User: The target is 5-formyltetrahydrofolate cyclo-ligase from Bacillales.

Target sequence: MNKAALRARMKIRLQQMSEAEFRKETAEIQELFLQSDSWKNSRTIGLTISQNREADTKRLIEEAWRQGKGVAVPKCYPADRSMEFRLLTSYGQLETVYSGLKEPVISETLPAGKSSIDVMAVPGICFDPRGYRIGYGGGYYDRYLSDFKGETVSLAFSFQILPLIPAERYDVPVRRIITENEVLQCRE

Starting minibinder sequence: MRLADLLEARKAKRIKKFWARRYQRAYDRYLDSGSKKDSRSWKFYQRKYIEALRAYRAARRRARR

Predicted complex (target, then binder):
Amino acid sequence: MNKAALRARMKIRLQQMSEAEFRKETAEIQELFLQSDSWKNSRTIGLTISQNREADTKRLIEEAWRQGKGVAVPKCYPADRSMEFRLLTSYGQLETVYSGLKEPVISETLPAGKSSIDVMAVPGICFDPRGYRIGYGGGYYDRYLSDFKGETVSLAFSFQILPLIPAERYDVPVRRIITENEVLQCRE
Amino acid sequence: MRLADLLEARKAKRIKKFWARRYQRAYDRYLDSGSKKDSRSWKFYQRKYIEALRAYRAARRRARR
């Protein structure tokens, strides 16, 4: 099955989660991440502003702030499919962009360079146990991660993990995947 | 240079492949069905595969020492 077909079918499965399942499994994923050494040892963490049926990042952002951690969130540039991460200190520093995504306001935020981000929470719609992902399209994270030196973690419901994803030459796998059941080590 | 460790890693690799095929088949049925009822069978095979993968990685590490 090709990437487009896998993406389409996984979107259906995400929409089929009940609100109770979504809340429960999201909380389990969040708790495992918060208890992980990756989280505990980080000073600055890269997170998305979650949307749709992604595992929600709101609790993670708020907890990072309470613990005095930096929170870096992405701004995307579609022309060259690049991303810049910026330090977010409040939700008031977000703007809604054309696509409905929330992104940091450049004039109100400081840049977060790749070397300053200790752990990156990398989004995706499908994953496999090697750490490869199918994203929502565009290859933004594969480009960003090509020279990223920090820890990489994906947060996923266990049904989003496939036995094998078709991987391409320049795809960058994540080191860990955290599900509602466990922390999966994808890379050594 | 322990032969027993190399043989153990080969056995663990075969077990991992056995569960990978079963997981793949169950997961394909789950994705094709449009129904959550099939999700119970793929969860069993996913767990078995992850256990086998962990065992294989541990055996591989021992064989490389």
């Amino acid at each position: 099955m090709n990437k487009a077909a896998l993406r389409a079918r996984m979107k259906i499965r995400l929409q089929q989660m009940s609100e109770a399942e979504f809340r429960k499994e999201t909380a389990e994923i969040q708790e495992l991440f918060l208890q992980s050494d990756s989280w505990k040892n980080s000073r600055t963490i890269g997170l998305t502003i979650s949307q749709n049926r992604e595992a929600d990042t709101k609790r993670l952002i708020e907890e990072a702030w309470r613990q005095g951690k930096g929170v870096a969130v992405p701004k995307c540039y579609p022309a060259d499919r690049s991303m810049e991460f910026r330090l977010l200190t409040s939700y008031g520093q977000l703007e809604t962009v054309y696509s409905g995504l929330k992104e940091p306001v450049i004039s109100e935020t400081l840049p977060a360079g790749k070397s300053s981000i200790d752990v990156m929470a990398v989004p995706g719609i499908c994953f496999d146990p090697r750490g490869y992902r199918i994203g929502y399209g565009g290859g933004y994270y594969d480009r960003y991660l090509s020279d990223f030196k920090g820890e990489t973690v994906s947060l996923a419901f266990s049904f989003q993990i496939l036995p094998l994803i078709p991987a391409e030459r320049y795809d960058v796998p994540v080191r860990r995947i955290i599900t509602e059941n466990e922390v999966l080590q994808c890379r050594e | 240079m322990r032969l027993a460790d190399l043989l153990e890693a080969r056995k663990a690799k075969r077990i991992k492949k056995f569960w990978a095929r079963r997981y793949q088949r169950a997961y394909d049925r789950y994705l094709d069905s449009g129904s959550k009822k099939d999700s119970r069978s793929w969860k069993f095979y996913q767990r078995k595969y992850i256990e086998a993968l962990r065992a294989y990685r541990a055996a591989r590490r021992r064989a490389r020492r």

Expert: All structures and binding effects described here are computed predictions, not measurements.

User: What does Q24L do to the binder?

Expert: Q24L scores far below the starting design. Q24, on the binder's first helix, rests against the target's P163. Leucine might seem a natural partner for a proline ring, but the variant has no reliable predicted placement on the target, and that one contact does not explain so large a drop. The starting sequence remains the working design.

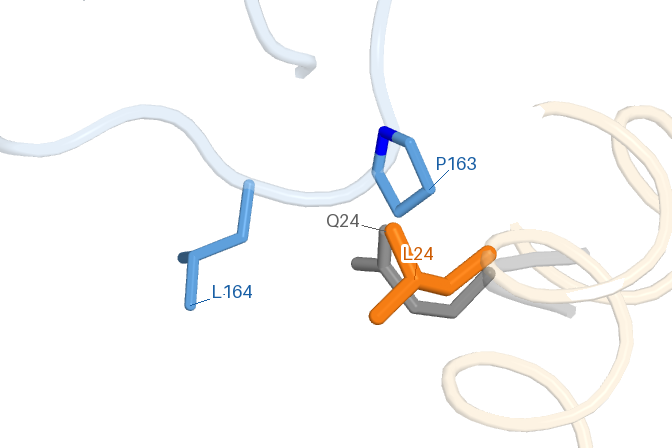
Q24L is shown near the target's P163 and L164, with the old side chain in gray, the new one in orange and target residues in blue. Throughout, dashed lines are the polar contacts of just the one model drawn; the description keeps to bonds found in a majority of the models.

User: What about Q46M, on the second helix?

Expert: It is a poorer predicted binder than the working design and is set aside. The binder's Q46 hydrogen-bonds to the target backbone at S158 and I161. Methionine has similar reach but no amide, so it may give up those bonds without a compensating fit. Its own contacts are uncertain.

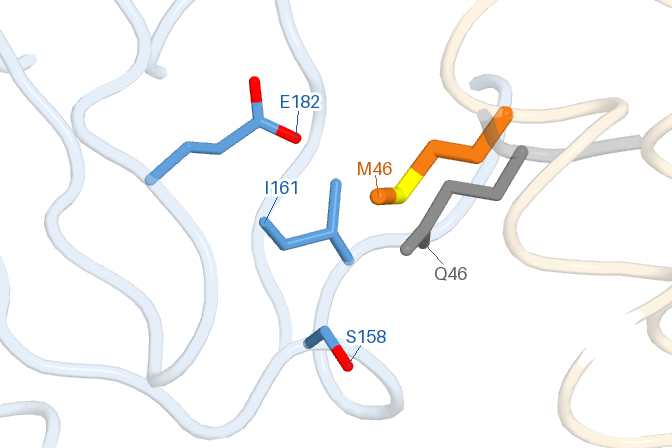
Q46M is shown with the target's S158, I161 and E182.

User: And Q46H at the same position?

Expert: Q46H also scores below the working design, so Q46 stays. Histidine can form hydrogen bonds, but its rigid ring may not present them to the target's S158 and I161 as glutamine does. The modelled complex is too uncertain to confirm that.

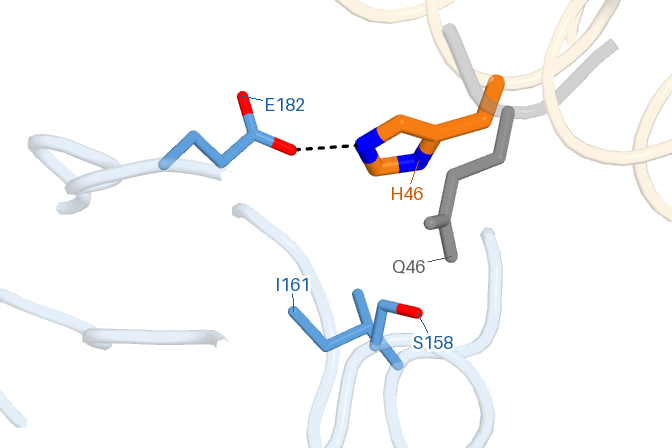
Q46H appears beside target residues S158, I161 and E182.

User: How does Y23M fare on the first helix?

Expert: It is a far poorer predicted binder and is not kept. The binder's Y23 does two jobs, hydrogen-bonding to the backbone of the target's I161 and lying against L162 and P163. No dependable arrangement emerges with methionine, which is hydrophobic but lacks both the ring and the hydroxyl. Either loss could matter.

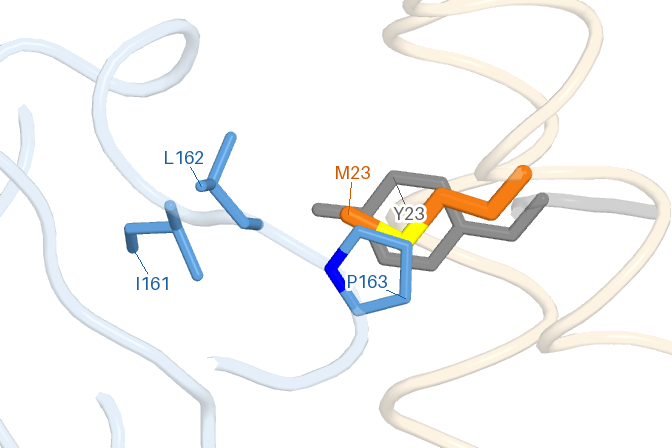
Y23M is shown with the target's I161, L162 and P163.

User: What happens with Q46L?

Expert: This step scores below the working design, which is unchanged. Leucine cannot make glutamine's hydrogen bonds to the target's S158 and I161, and its shape presumably offers too little in exchange here. Where it would sit is unresolved.

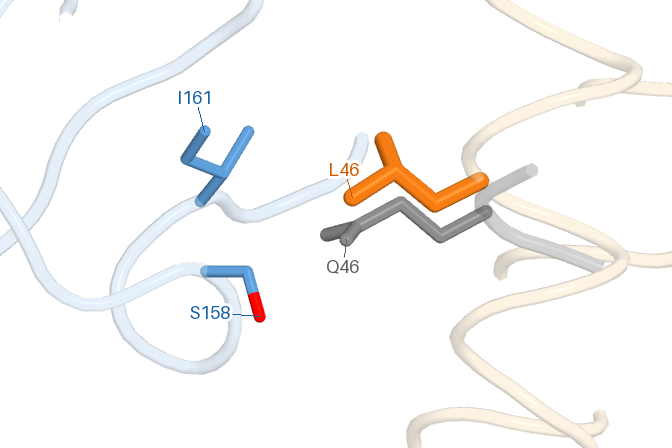
Q46L is drawn alongside target residues S158 and I161.

User: What does G34P do in the loop between the binder's helices?

Expert: It scores about level with the working design, and G34 is retained. Glycine only grazes the target's R13 and Q16, and proline does the same. Proline restricts the backbone much more, but that seems to matter little at this edge of the interface.

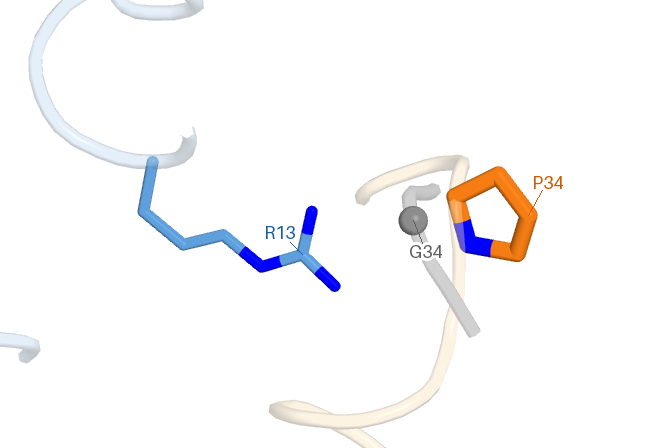
G34P is shown near the target's R13.

User: How does Y23D compare?

Expert: Y23D scores far below the working design and is dropped. The variant cannot be placed with confidence. Aspartate is short and charged, so it probably can neither cover the target's nonpolar L162 and P163 nor replace tyrosine's hydrogen bond to the I161 backbone.

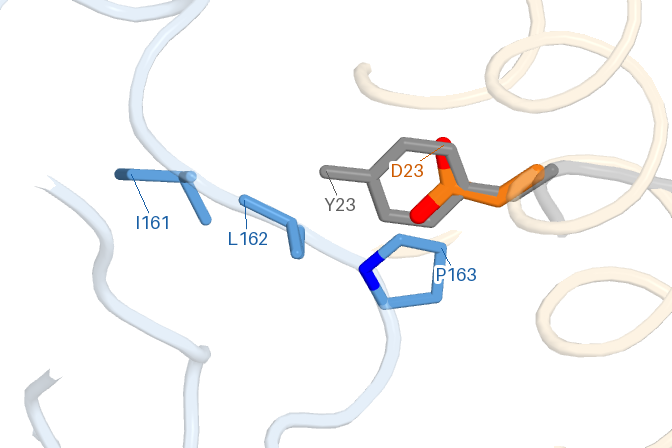
Y23D, laid onto the earlier design's pose, is shown with the target's I161, L162 and P163.

User: What about Y30V, on the first helix?

Expert: The result is a poorer predicted binder, so Y30 stays. That tyrosine lies against the target's R13 and F159, while its backbone hydrogen-bonds to R13. Valine's contacts cannot be read reliably, but it is likely too small to span those two side chains as a ring does, and it is less suited to a helix.

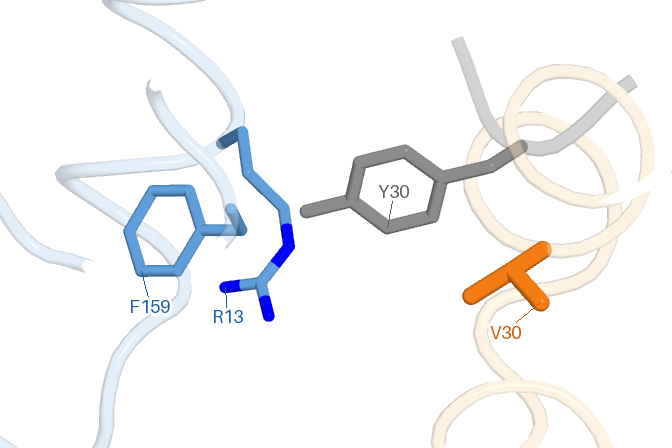
Y30V appears with target residues R13 and F159.

User: And valine at position 23, Y23V?

Expert: It scores far below the working design and is discarded, with no trustworthy bound arrangement. Methionine, aspartate and valine all do much worse than tyrosine here. That suggests the target's I161 to P163 stretch favors a long aromatic side chain with a hydrogen-bonding tip, and that hydrophobicity alone is not enough.

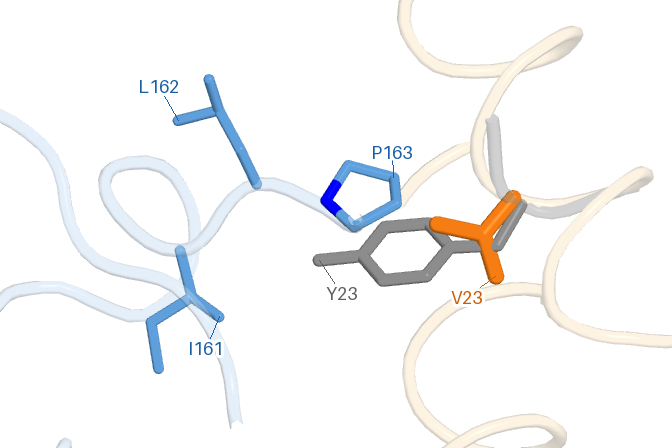
Y23V is overlaid on the earlier design's pose beside the target's I161, L162 and P163.

User: What does Y27N do?

Expert: Y27N is a poorer predicted binder and is not carried forward. On the binder's first helix, Y27 hydrogen-bonds to the backbone of the target's F159 and leans on L162 and P163. The prediction leaves asparagine's position in doubt, but a small polar side chain plausibly makes a poor match for these nonpolar neighbors.

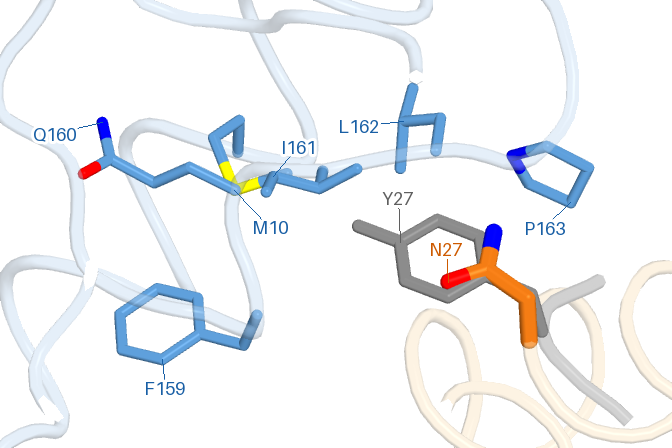
Y27N is shown among the target's M10, F159, L162 and P163.

User: How about Y27L?

Expert: Y27L scores far above the working design and takes its place. Leucine gives up the hydrogen bond and the P163 contact, settling against the target's F159 and L162. Nearby, the binder's D28 gains a salt bridge with the target's R9, and the binder's L31 now meets the target's M10 and R13.

Some contacts disappear: binder Y23 no longer touches target L162, the backbone of binder Y30 loses its bond to target R13, and binder Q46 loses its bond to target I161. A compact hydrophobic residue may let the first helix sit more snugly against the target helix bearing R9, outweighing those losses.

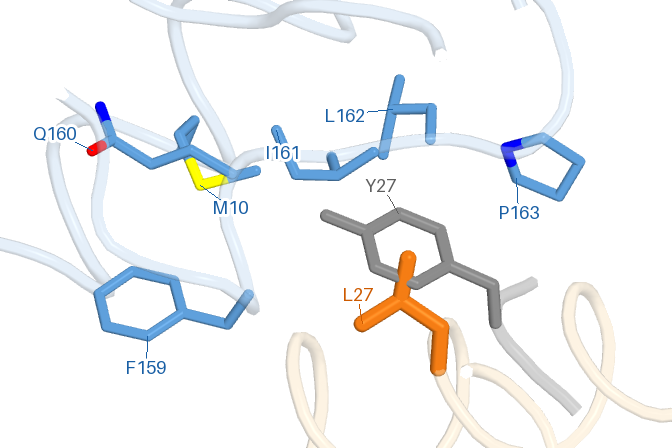
Y27L is drawn with target residues M10, F159, L162 and P163.

User: With L27 in place, what does Y30F do?

Expert: It scores about the same as the working design, so Y30 is kept. In this design, Y30 hydrogen-bonds to the target's R13 and rests on R13 and F159. Phenylalanine loses the bond but preserves the packing. Together with the earlier valine result, this suggests that the ring matters more than the hydroxyl.

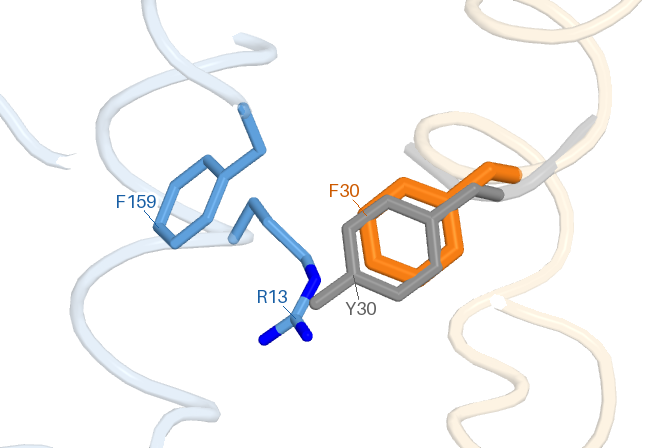
Y30F is shown beside the target's R13 and F159.

User: What is the effect of Q46N?

Expert: It makes a far poorer predicted binder, and the working design stands. The binder's Q46 now hydrogen-bonds to the target backbone at S158. Asparagine has the same amide on a chain one carbon shorter, so it may fall short of that partner while adding little packing. No well-defined complex is available to check this.

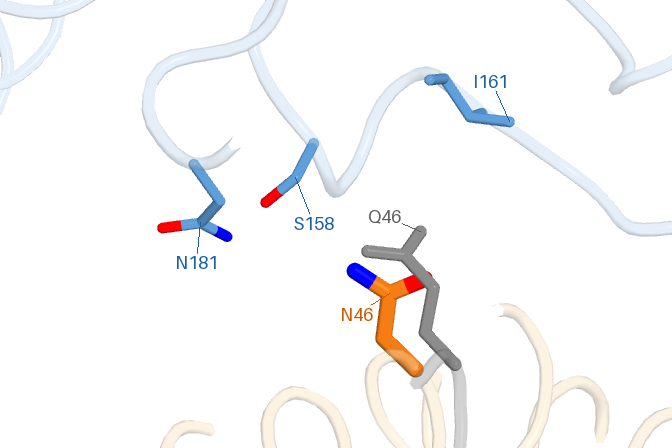
Q46N appears with target residues S158, I161 and N181.

User: And Y49L, on the second helix?

Expert: Y49L scores far below the working design and is left behind. The binder's Y49 sits against the target's P163 and hydrogen-bonds to its backbone. Aromatic faces pair well with proline rings, and leucine may be unable to supply that broad, flat surface. The variant's placement is uncertain.

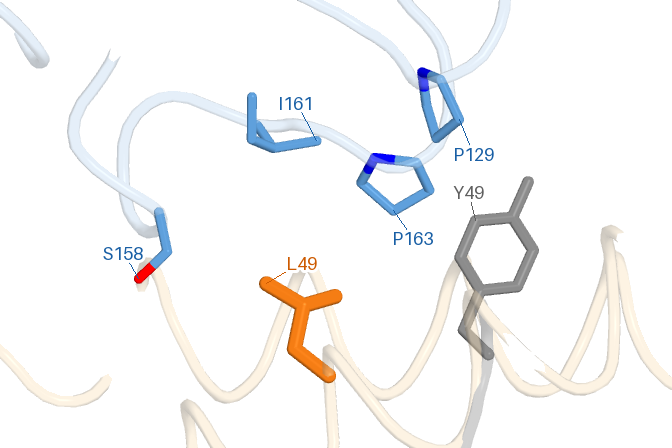
Y49L, superimposed on the earlier design's pose, is shown with the target's P129, S158, I161 and P163.

User: What comes of W42Y?

Expert: W42Y is a better predicted binder and joins Y27L in the working design. On the binder's second helix, tryptophan lies against the target's S158 and F159. Tyrosine keeps both contacts and adds hydrogen bonds to S158 and the F159 backbone, which plausibly accounts for the gain.

Elsewhere, binder Y23 comes against target I161, and binder D28 adds packing and a bond from its own backbone to target R9. Binder Y30 loses its hydrogen bond to target R13.

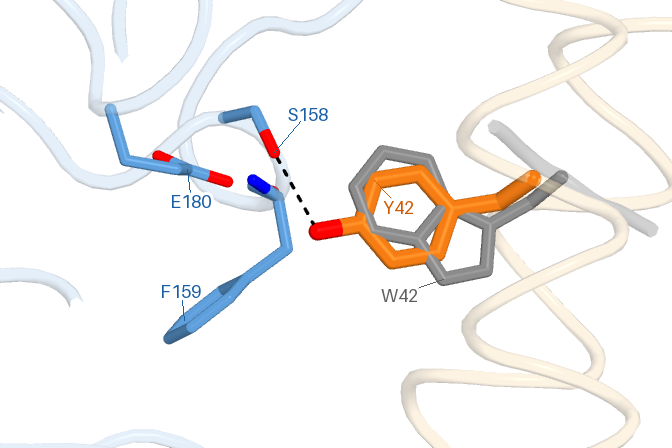
W42Y is shown with the target's S158, F159 and E180.

User: How does Q46I do on that design?

Expert: It scores above the working design and is carried forward. Isoleucine trades glutamine's hydrogen bond to the target's S158 backbone for packing against S158 and I161. The binder's Y23 picks up a bond to that same S158 backbone while losing its packing on I161, and the binder's L27 loses contact with the target's L162.

Isoleucine may fill this spot while Y23 takes over the polar role. Methionine and leucine score lower in the starting design, which lacks L27 and Y42, so the difference could reflect side-chain shape, the changed surroundings or both.

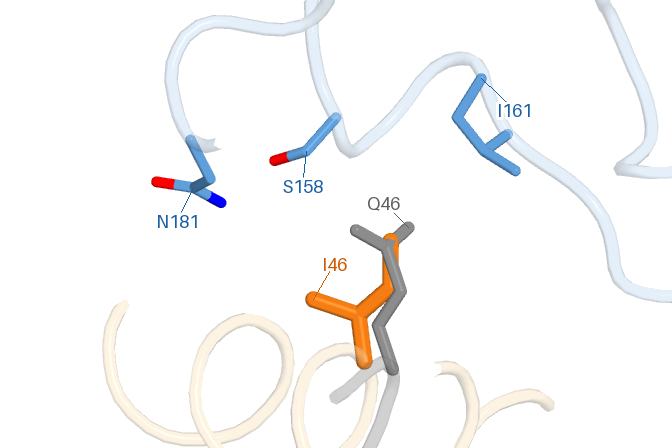
Q46I is drawn beside target residues S158, I161 and N181.

User: What does Y49G do?

Expert: This variant is a far poorer predicted binder, so Y49 remains. In the working design, its ring touches two target prolines, P129 and P163. Glycine removes the side chain and tends to destabilize helices, and either effect could contribute. The prediction does not settle on a bound position.

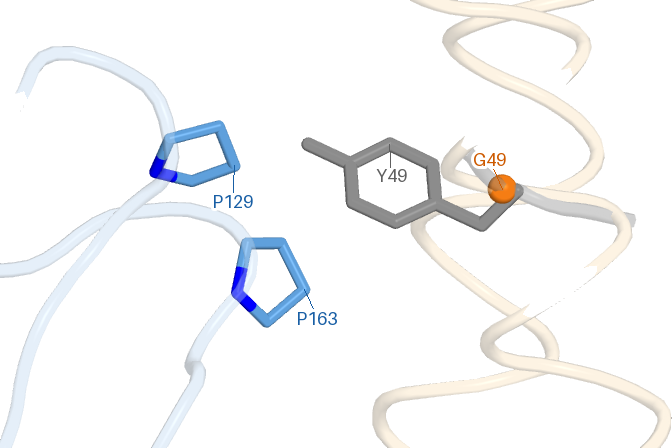
Y49G is laid onto the earlier design's pose near the target's P129 and P163.

User: And Y49F?

Expert: Y49F scores roughly even with the working design and is not adopted. Phenylalanine keeps the contacts with the target's P129 and P163, and the binder's L27 regains the target's L162. Given the leucine and glycine results, the aromatic ring looks like the important feature, with the hydroxyl dispensable.

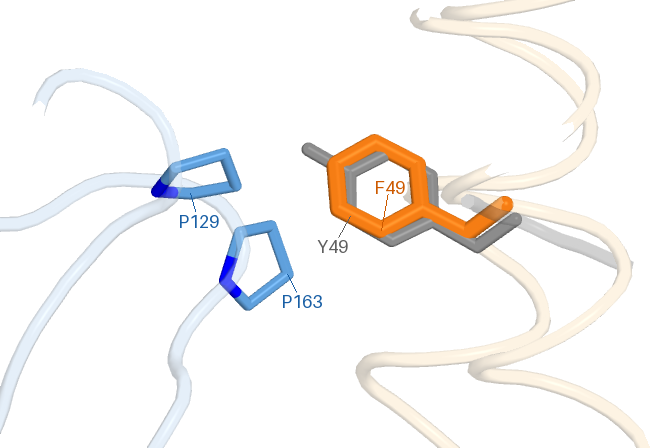
Y49F is shown with target residues P129 and P163.

User: Which design comes out best overall?

Expert: The design carrying Y27L, W42Y and Q46I does. It is a far better predicted binder than the start, and its interface is modelled with confidence.

Final sequence: MRLADLLEARKAKRIKKFWARRYQRALDRYLDSGSKKDSRSYKFYIRKYIEALRAYRAARRRARR

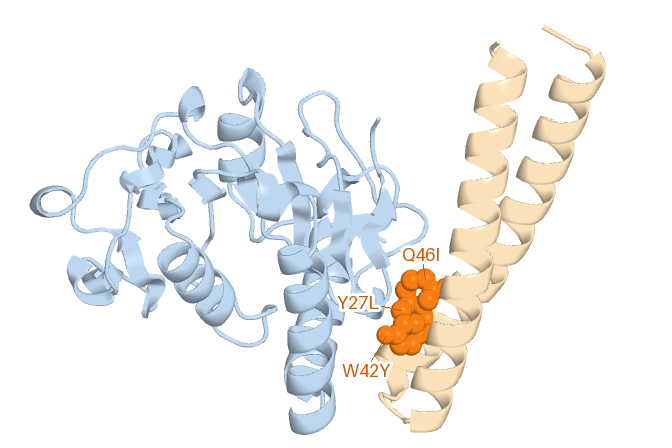
The whole final complex is shown with the target in pale blue, the binder in pale orange and the side chains that differ from the start as orange spheres.

User: What does this target want from a binder?

Expert: The predictions favor hydrophobic packing along the target's S158 to P163 stretch, with tyrosines at binder positions 23 and 42 hydrogen-bonding to its backbone. They favor leucine at 27 against the target's F159 and, alongside L27 and Y42, isoleucine at 46 against the target's S158 and I161. Either tyrosine or phenylalanine suits position 30, facing the target's R13 and F159, and position 49, facing its P129 and P163.

Salt bridges surround this core in the model. Binder D28 and D32 pair with target R9, binder K43 with target E25 and E180, and binder R54 with target E182, though no substitution tests them directly.

The predictions disfavor losing the rings at 23, 30 or 49, replacing the binder's Q24 with leucine, and placing asparagine at 27 or 46. Methionine, histidine and leucine at 46 also score lower, at least in the starting design, so a side chain there probably has to match both the local shape and its neighbors.